The surface this antibody Fv covers is made of the target's N-terminal segment, nearby loops and the end of a helix, where hydrophobic side chains lie among acidic ones. The target is an HTH gntR-type domain-containing protein from Bacilli, possibly just one domain of it.

Target sequence: MILEIDTLSVTPIYQQLRDQVILGIAKKELLPGESLPTVRQLADELGVNTMTISKAYNLLKDEGYLITDRRKGSLVRLPEPFQAQEAQASRQALALLLAEIKLHGTSKETLLANIHDIWQDFEGGTNNDEN

Starting design: VH: QITLKESGPTLVKPTQTLTLTCTFSGFSPSSSLMKFSWIRQPPGKALEWLASINLNGNTRNNPSLKSRLTVTKDTSKNQVVLTMTNMDPVDTATYYCARDRAIIGGRSIFDIWGQGTLVTVSS VL: DIQMTQSPSSLSTSVGDRVTITCRASQDISYGLAWYQQKPGKAPKLLIYAIALLYSGVASRFSGSGSGTDFTFTISSLQPEDVATYFCQQAGSRWQTFGQGTKLEIK

Computed backbone of the complex, before any changes:
């Protein structure tokens, strides 16, 4: 997957990286079992602080999208299904996003079409799930 | 729409220093451009990566060219500058600047290229 | 440094044919493999990155595969506009290198 870092954004770089890795996994641009670059390699490639990359990797590990392997470093993993409290928090975040979209004048029909298109990007043309 | 354009001399004499400027446009000050690379192509030959510059201004130079290369970036002018010392007729090539993208699953790829500028090194 | 060797150096085939170009790296480059198209007098155009990921706006007849040191670029059904030189690039190390190119022509 290609990384898009905006150093002038109000969004912290570690958040941008965490979000992009999650989207890349969902789009199947990163597959379960793939090794991410080391923190040092990615920091050198981007020209950002290693602590910024480390923070993003630690968030992704805490959230179940990466796992530490002694030989291969940080590996992509699919997270566990949401527990009830996580599912409720996820639904609340979605409701706020939908409210913002509605208040900015997007019709329900347009919104559902956009959701369909975005979800199609996550199908990646394969049904092969690997942990 | 993001565009890159190379500018500078088209003719250089042996031993002279070449300075090329890459001007990028189609971005706001909050542009997502992170890295740039210089790549050349001698007539009828393969592409040769010259140097890259990242977000913090750190550079990587092709080791086969040693210290002949200097790359600087001026974000206030939307410019990346290549300086190459001690030019020789073998350095005759089309010189490109490119947007250099960091990837997961490798290091760098070049997704947006300038049109290129032919630099001839001759007496 | 990592050398990239393409095969064949040139290829002549017919519209509608399947085209296969190979690239070999002198050492393991992991997923750091990209493919470019270059038409005469033009800058290269990125087609494929990370072995098999299609760059945005690139036609689906282009594909990539392989692993480690051996990689393949495929055009499933050659079109007239695909006449060009094709290059592989390794992005597995700090020093990027390109293959020598494969010139593709139509009979």

Every structure and every effect on binding here is a computer prediction, not a measurement. Numbering is sequential along each chain. Binder residues are marked VH or VL, and all others belong to the target. Each step modifies the running best, initially the starting design, and is compared with it.

## Step 1

Problem: VH S31 grazes target D6, while VH K35 holds E45 by a salt bridge and a hydrogen bond to its backbone. What follows from VH S31A and VH K35Q?

Solution: The pair is predicted to impair binding and is dropped. The alanine finds no lasting contact, and the glutamine only brushes E45 and L46. Losing the positive charge beside E45 is the likely cause.

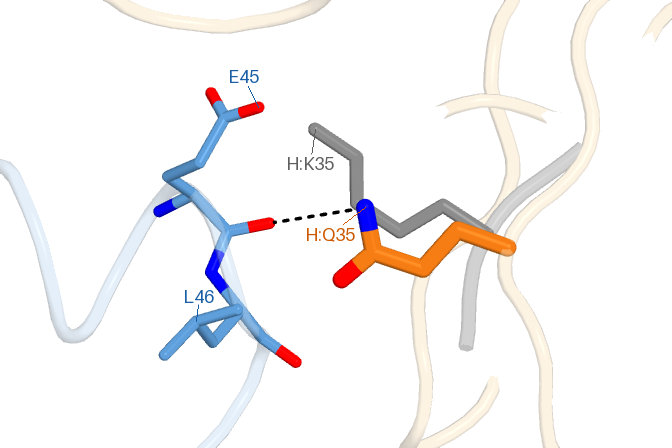
VH K35Q is shown with the old side chain gray, the new one orange, and target E45 and L46 blue. Dashes in these pictures mark polar contacts in a single prediction; only those that persist from model to model count as bonds in the text.

## Step 2

Problem: VH S30 skims D6 and L8, VH R101 pairs with E4, VH S108 hydrogen-bonds to E45, and both VH R101 and VH I109 touch I2. How do VH S30H, VH R101I, VH S108R and VH I109Y fare?

Solution: They are predicted to impair binding severely. No reliable pose emerges, so the loss of polar partners for E4 and E45 is only a possible explanation.

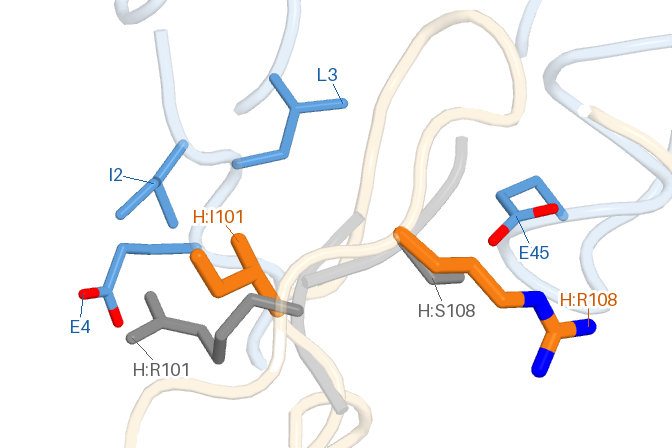
VH R101I and VH S108R are overlaid on the earlier pose, beside target I2, L3, E4 and E45.

## Step 3

Problem: VH R107 rests against Q41 and E45, and VL L53 against E29. What happens with VH R107K and VL L53M?

Solution: A large impairment of binding is predicted. Both substitutions are conservative, and without a trustworthy pose, contacts cannot explain the result.

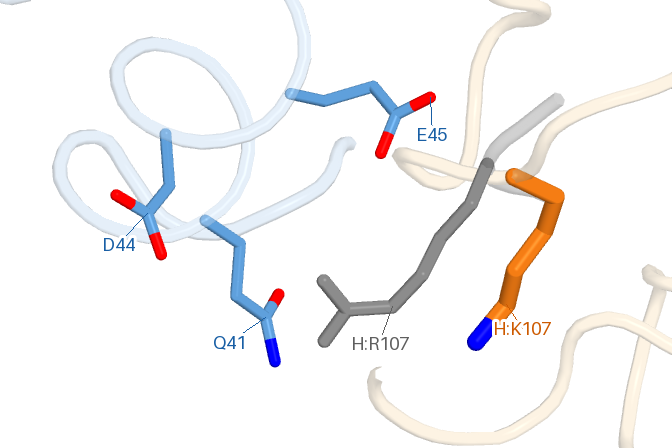
VH R107K appears with target Q41, D44 and E45.

## Step 4

Problem: VH N54 hydrogen-bonds to the D44 backbone, VH R101 pairs with E4, VL Y49 covers M1 and I2, and VL R94 pairs with D44. What about VH N54W, VH R101Y, VL Y49W and VL R94H?

Solution: Together they are predicted to impair binding greatly, leaving the pose uncertain. Giving up two salt bridges while adding bulky rings may be responsible.

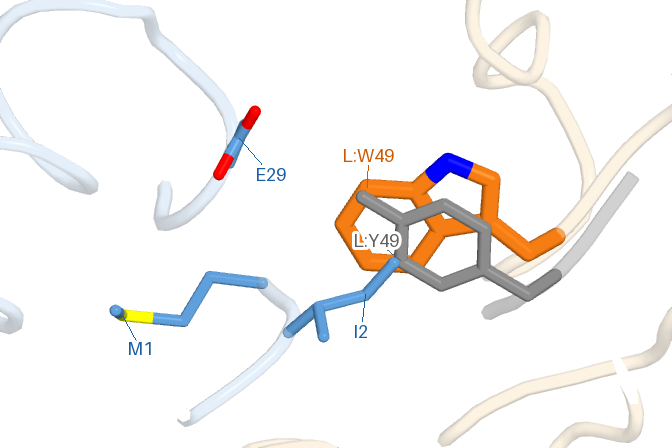
VL Y49W appears with target M1, I2 and E29.

## Step 5

Problem: VH I103 and VL Y49 contact M1 and I2, VL Y55 touches I2, and VH I104 nestles among M1, L3, L30, L36 and P37. What do VH I103L, VH I104Y, VL Y49V and VL Y55L do?

Solution: Predicted binding is heavily impaired, with no dependable pose. Reshaping four hydrophobic contacts at once plausibly spoils the fit around the target's N-terminus.

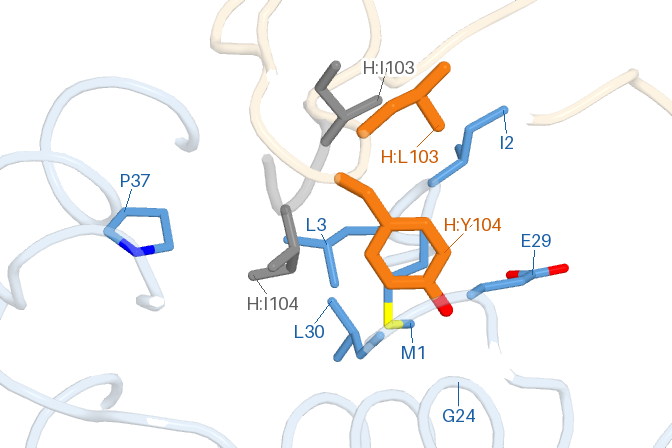
VH I104Y and VH I103L are overlaid on the earlier pose, near target M1, I2, L3, L30 and P37.

## Step 6

Problem: VH S30 skims D6 and L8, VH L55 bonds backbone to backbone with L46, VH I104 occupies the hydrophobic patch, and VH R107 meets Q41 and E45. Where do VH S30R, VH L55F, VH I104L and VH R107F lead?

Solution: This set is predicted to impair binding sharply. The model cannot place the binder with confidence, and no single substitution can be blamed. The starting design remains the running best.

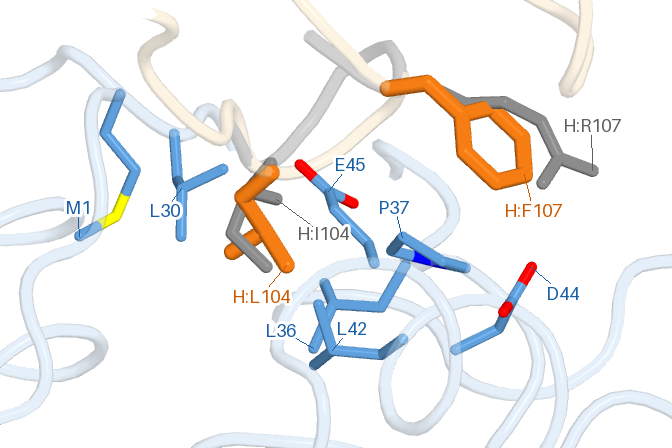
VH I104L and VH R107F appear near target M1, L30, L36, D44 and E45.

## Step 7

Problem: VH N56, in CDR-H2, touches G47 and hydrogen-bonds to its backbone. VH I104, in CDR-H3, sits in the hydrophobic patch and bonds to the M1 backbone. What comes of VH N56A with VH I104L?

Solution: The pair is predicted to improve binding, and both enter the running best. The alanine loses the hydrogen bond but still touches G47. The leucine keeps the isoleucine's contacts and also reaches L42, suggesting that branching farther from the backbone suits this patch, though neither substitution is tested alone.

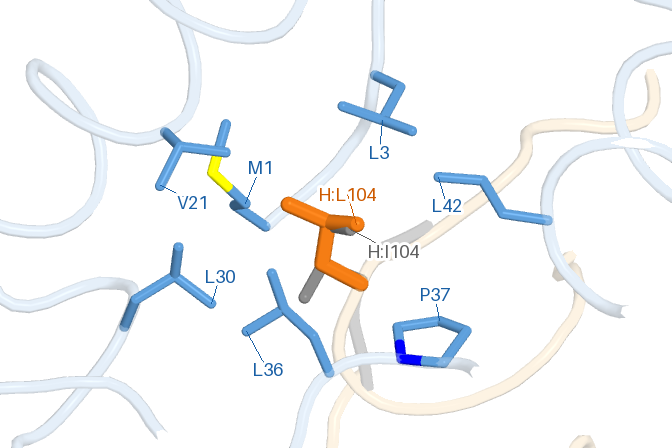
VH I104L appears among target M1, L3, L30, L36, P37 and L42.

## Step 8

Problem: VH S31 now has no stable contact, and VH I103 lies against M1 and I2. How does binding respond to VH S31R and VH I103T?

Solution: It is predicted to be strongly impaired. The arginine finds no partner, the threonine only grazes M1, I2 and L3, and VH N54 loses its bond to D44. A smaller, polar side chain probably covers the N-terminus less well.

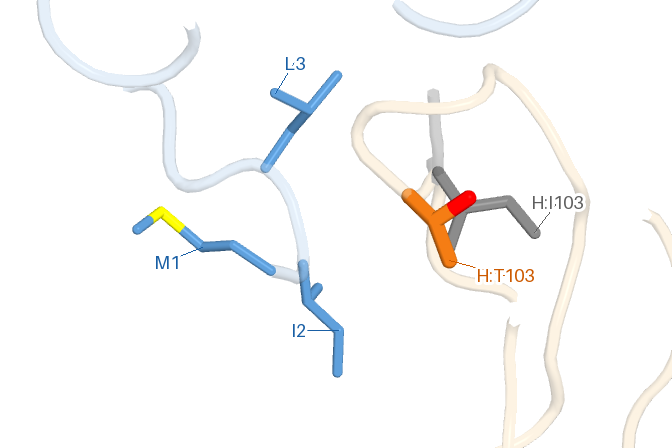
VH I103T appears with target M1, I2 and L3.

## Step 9

Problem: VH S31 and VH G105 lack lasting contacts, VH I109 now only brushes I2, and VL Y31 leans on E34. What is the effect of VH S31R, VH G105Q, VH I109V and VL Y31K?

Solution: These four are predicted to improve binding and are carried forward. The glutamine hydrogen-bonds to E34 and the backbones of M1 and E29, and the lysine forms a salt bridge with E34. The arginine and valine merely skim D6 and I2, respectively, so the new polar network is the likelier source of the gain.

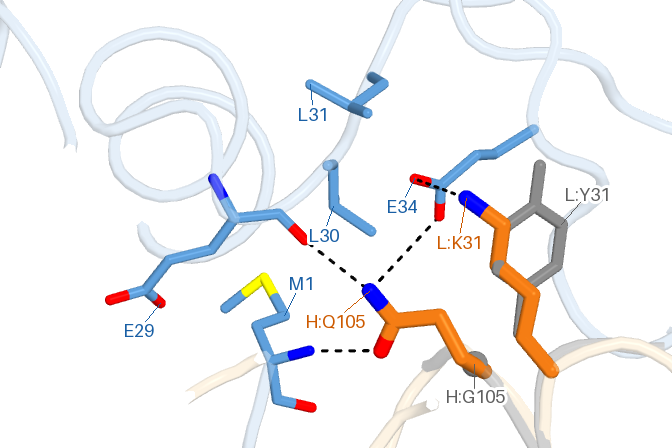
VH G105Q and VL Y31K appear near target M1, E29 and E34.

## Step 10

Problem: VH K35 grips E45 and touches L46, while VH R107 now forms salt bridges with D44 and E45. What results from VH K35W and VH R107T?

Solution: The prediction is a steep impairment of binding. The tryptophan scarcely reaches E45 and L46, the threonine simply rests on E45, and VH N54 loses its contacts. This acidic helix end seems to need positive partners.

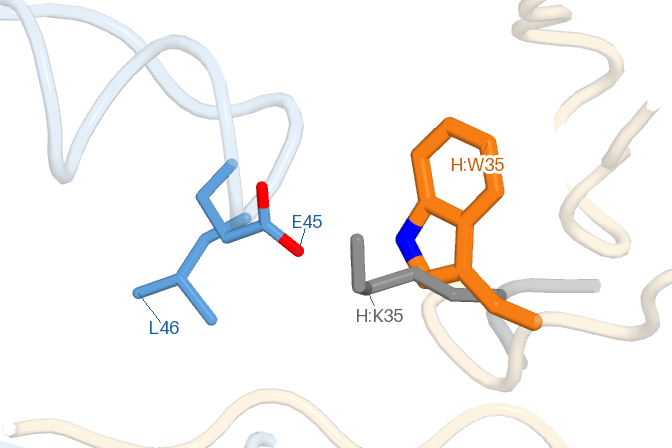
VH K35W appears with target E45 and L46.

## Step 11

Problem: VH S32 grazes L8, VH L55 contacts I5 and L46, VH V109 brushes I2, and VL L53 touches E29. What about VH S32R, VH L55I, VH V109I and VL L53T?

Solution: They are predicted to impair binding greatly. The first two keep their contacts and VH I109 settles against I2, but the threonine leaves E29. VH Q105 loses its E34 bond and VH R107 both salt bridges, so the cost may be partly indirect.

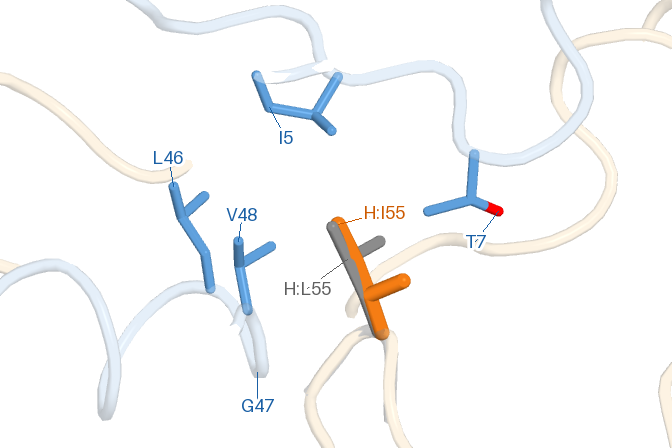
VH L55I appears near target I5, L46 and G47.

## Step 12

Problem: VH R101 pairs with E4, VH G106 skims P37 and Q41, VH R107 pairs with D44 and E45, and VL L53 touches E29. How do VH R101L, VH G106S, VH R107Y and VL L53R compare?

Solution: The combination is predicted to impair binding. The new arginine bonds to the K28 and E29 backbones, while the serine makes no lasting contact. The leucine and tyrosine preserve packing but surrender the salt bridges, which probably outweighs the added bonds.

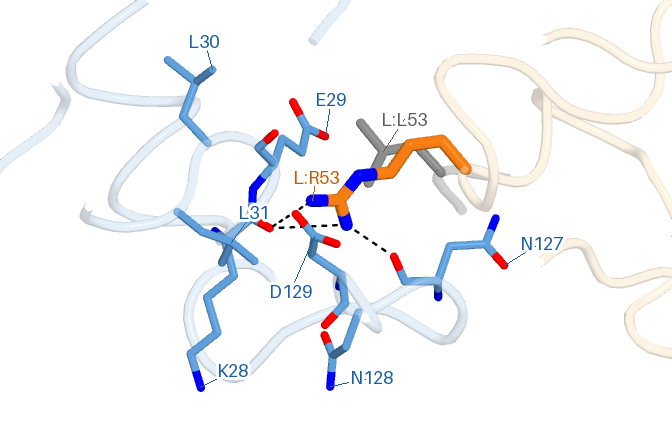
VL L53R appears near target K28, E29 and N127.

## Step 13

Problem: VH L104 fills the hydrophobic patch, and the framework residue VL Y49 covers M1 and I2. What do VH L104I and VL Y49W bring?

Solution: Severely impaired binding is predicted. The isoleucine keeps the same partners and the tryptophan adds E29, yet VH I103 loses M1, VH Q105 its E34 bond and VH R107 its D44 salt bridge. Either shape change could be nudging CDR-H3 out of position.

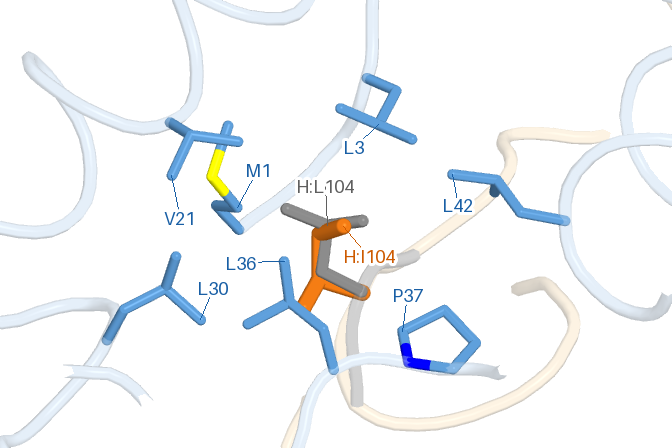
VH L104I appears among target M1, L3, L30, L36 and P37.

## Step 14

Problem: VH S30 grazes L8, VH L55 bonds to the L46 backbone, VH R60 pairs with E45, and VH R107 with D44 and E45. What follows from VH S30G, VH L55I, VH R60S and VH R107L?

Solution: These substitutions are predicted to impair binding heavily. The glycine and leucine make only glancing contacts, the serine none that lasts, and the isoleucine shifts to T7 and G47, losing the backbone bond. Removing two arginines from the acidic site is a likely cause.

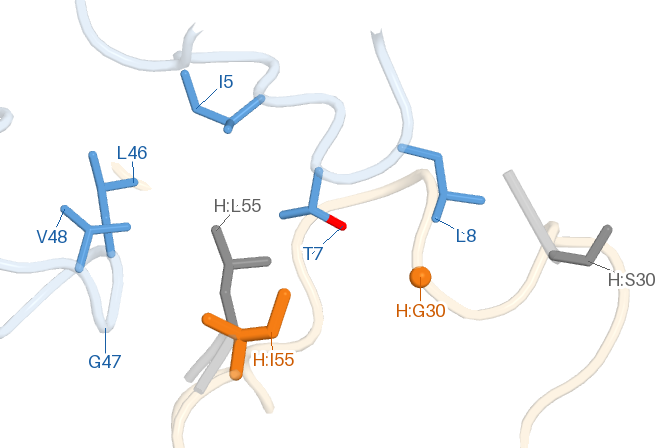
VH L55I and VH S30G appear near target T7, L8, L46 and G47.

## Step 15

Problem: VH S32 skims L8, VH F36 has no stable target contact, VH D100 sits near the like-charged E45, and VH I103 covers M1 and I2. Where do VH S32E, VH F36Y, VH D100G and VH I103T lead?

Solution: Binding is predicted to be greatly impaired. The glycine and tyrosine do not engage the target, the glutamate lands near E4, and the threonine loses M1. Trading one repulsion for another while thinning the packing may explain this, despite a new salt bridge from VH R31 to D6.

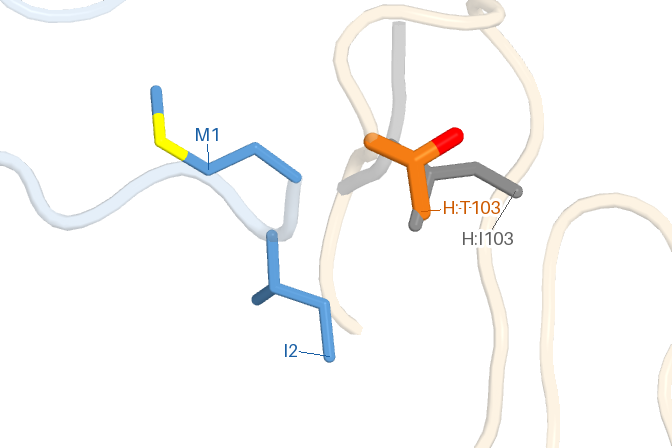
VH I103T appears with target M1 and I2.

## Step 16

Problem: VH R60 forms a salt bridge with E45, and VH I103 lies against M1 and I2. What happens with VH R60Y and VH I103T?

Solution: The pair is predicted to impair binding. The tyrosine exchanges the salt bridge for a hydrogen bond to D44, the threonine hardly reaches M1 and I2, and VH R107 loses its E45 salt bridge. Weaker charge pairing and looser packing probably both contribute.

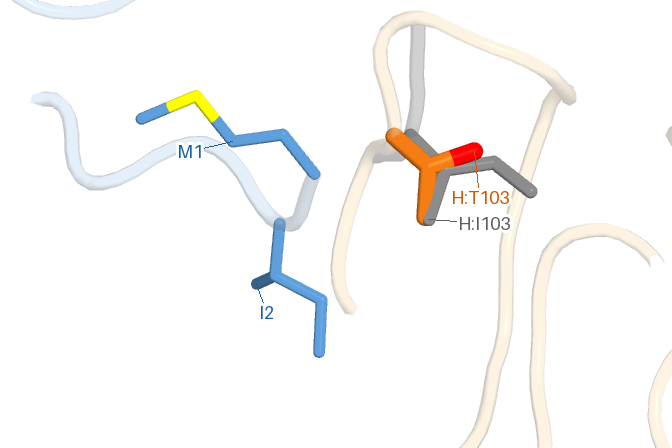
VH I103T is shown beside target M1 and I2.

## What this target wants

The overall best comes from step 9 and is predicted to bind far better than the starting design. It carries VH S31R, VH N56A, VH I104L, VH G105Q, VH I109V and VL Y31K.

Final design: VH: QITLKESGPTLVKPTQTLTLTCTFSGFSPSRSLMKFSWIRQPPGKALEWLASINLAGNTRNNPSLKSRLTVTKDTSKNQVVLTMTNMDPVDTATYYCARDRAILQGRSVFDIWGQGTLVTVSS VL: DIQMTQSPSSLSTSVGDRVTITCRASQDISKGLAWYQQKPGKAPKLLIYAIALLYSGVASRFSGSGSGTDFTFTISSLQPEDVATYFCQQAGSRWQTFGQGTKLEIK

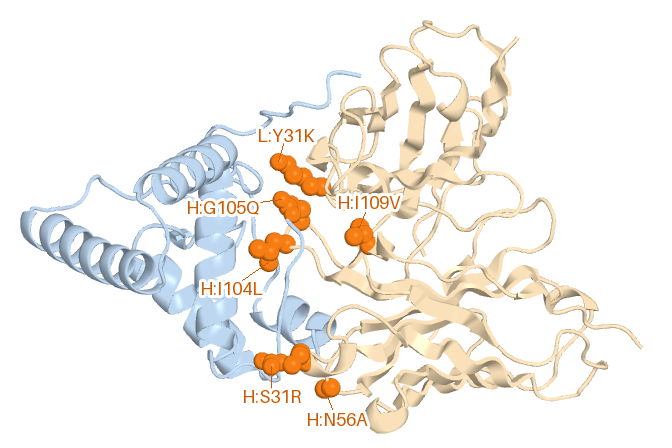
The final complex shows the target in pale blue, the binder in pale orange, and side chains that differ from the start as orange spheres.

The predictions favor aliphatic side chains at the target's N-terminus: VH I103 over M1 and I2, and VH L104 in the adjoining hydrophobic patch, with VL Y49 and VL Y55 alongside. Backbone hydrogen bonds from VH A102, VH L104 and VH L55 anchor the loops.

Around this core they favor positive charges and hydrogen-bond donors. VH K35, VH R60, VH R107 and VL R94 serve the D44 and E45 site, VH R101 meets E4, and VH Q105 and VL K31 meet E34.

They disfavor designs that neutralize those charges, put threonine at VH 103, or replace VH L55, VL Y49 or VL L53, even with similar residues. Because substitutions always come in groups here, each of these single-position preferences remains an inference.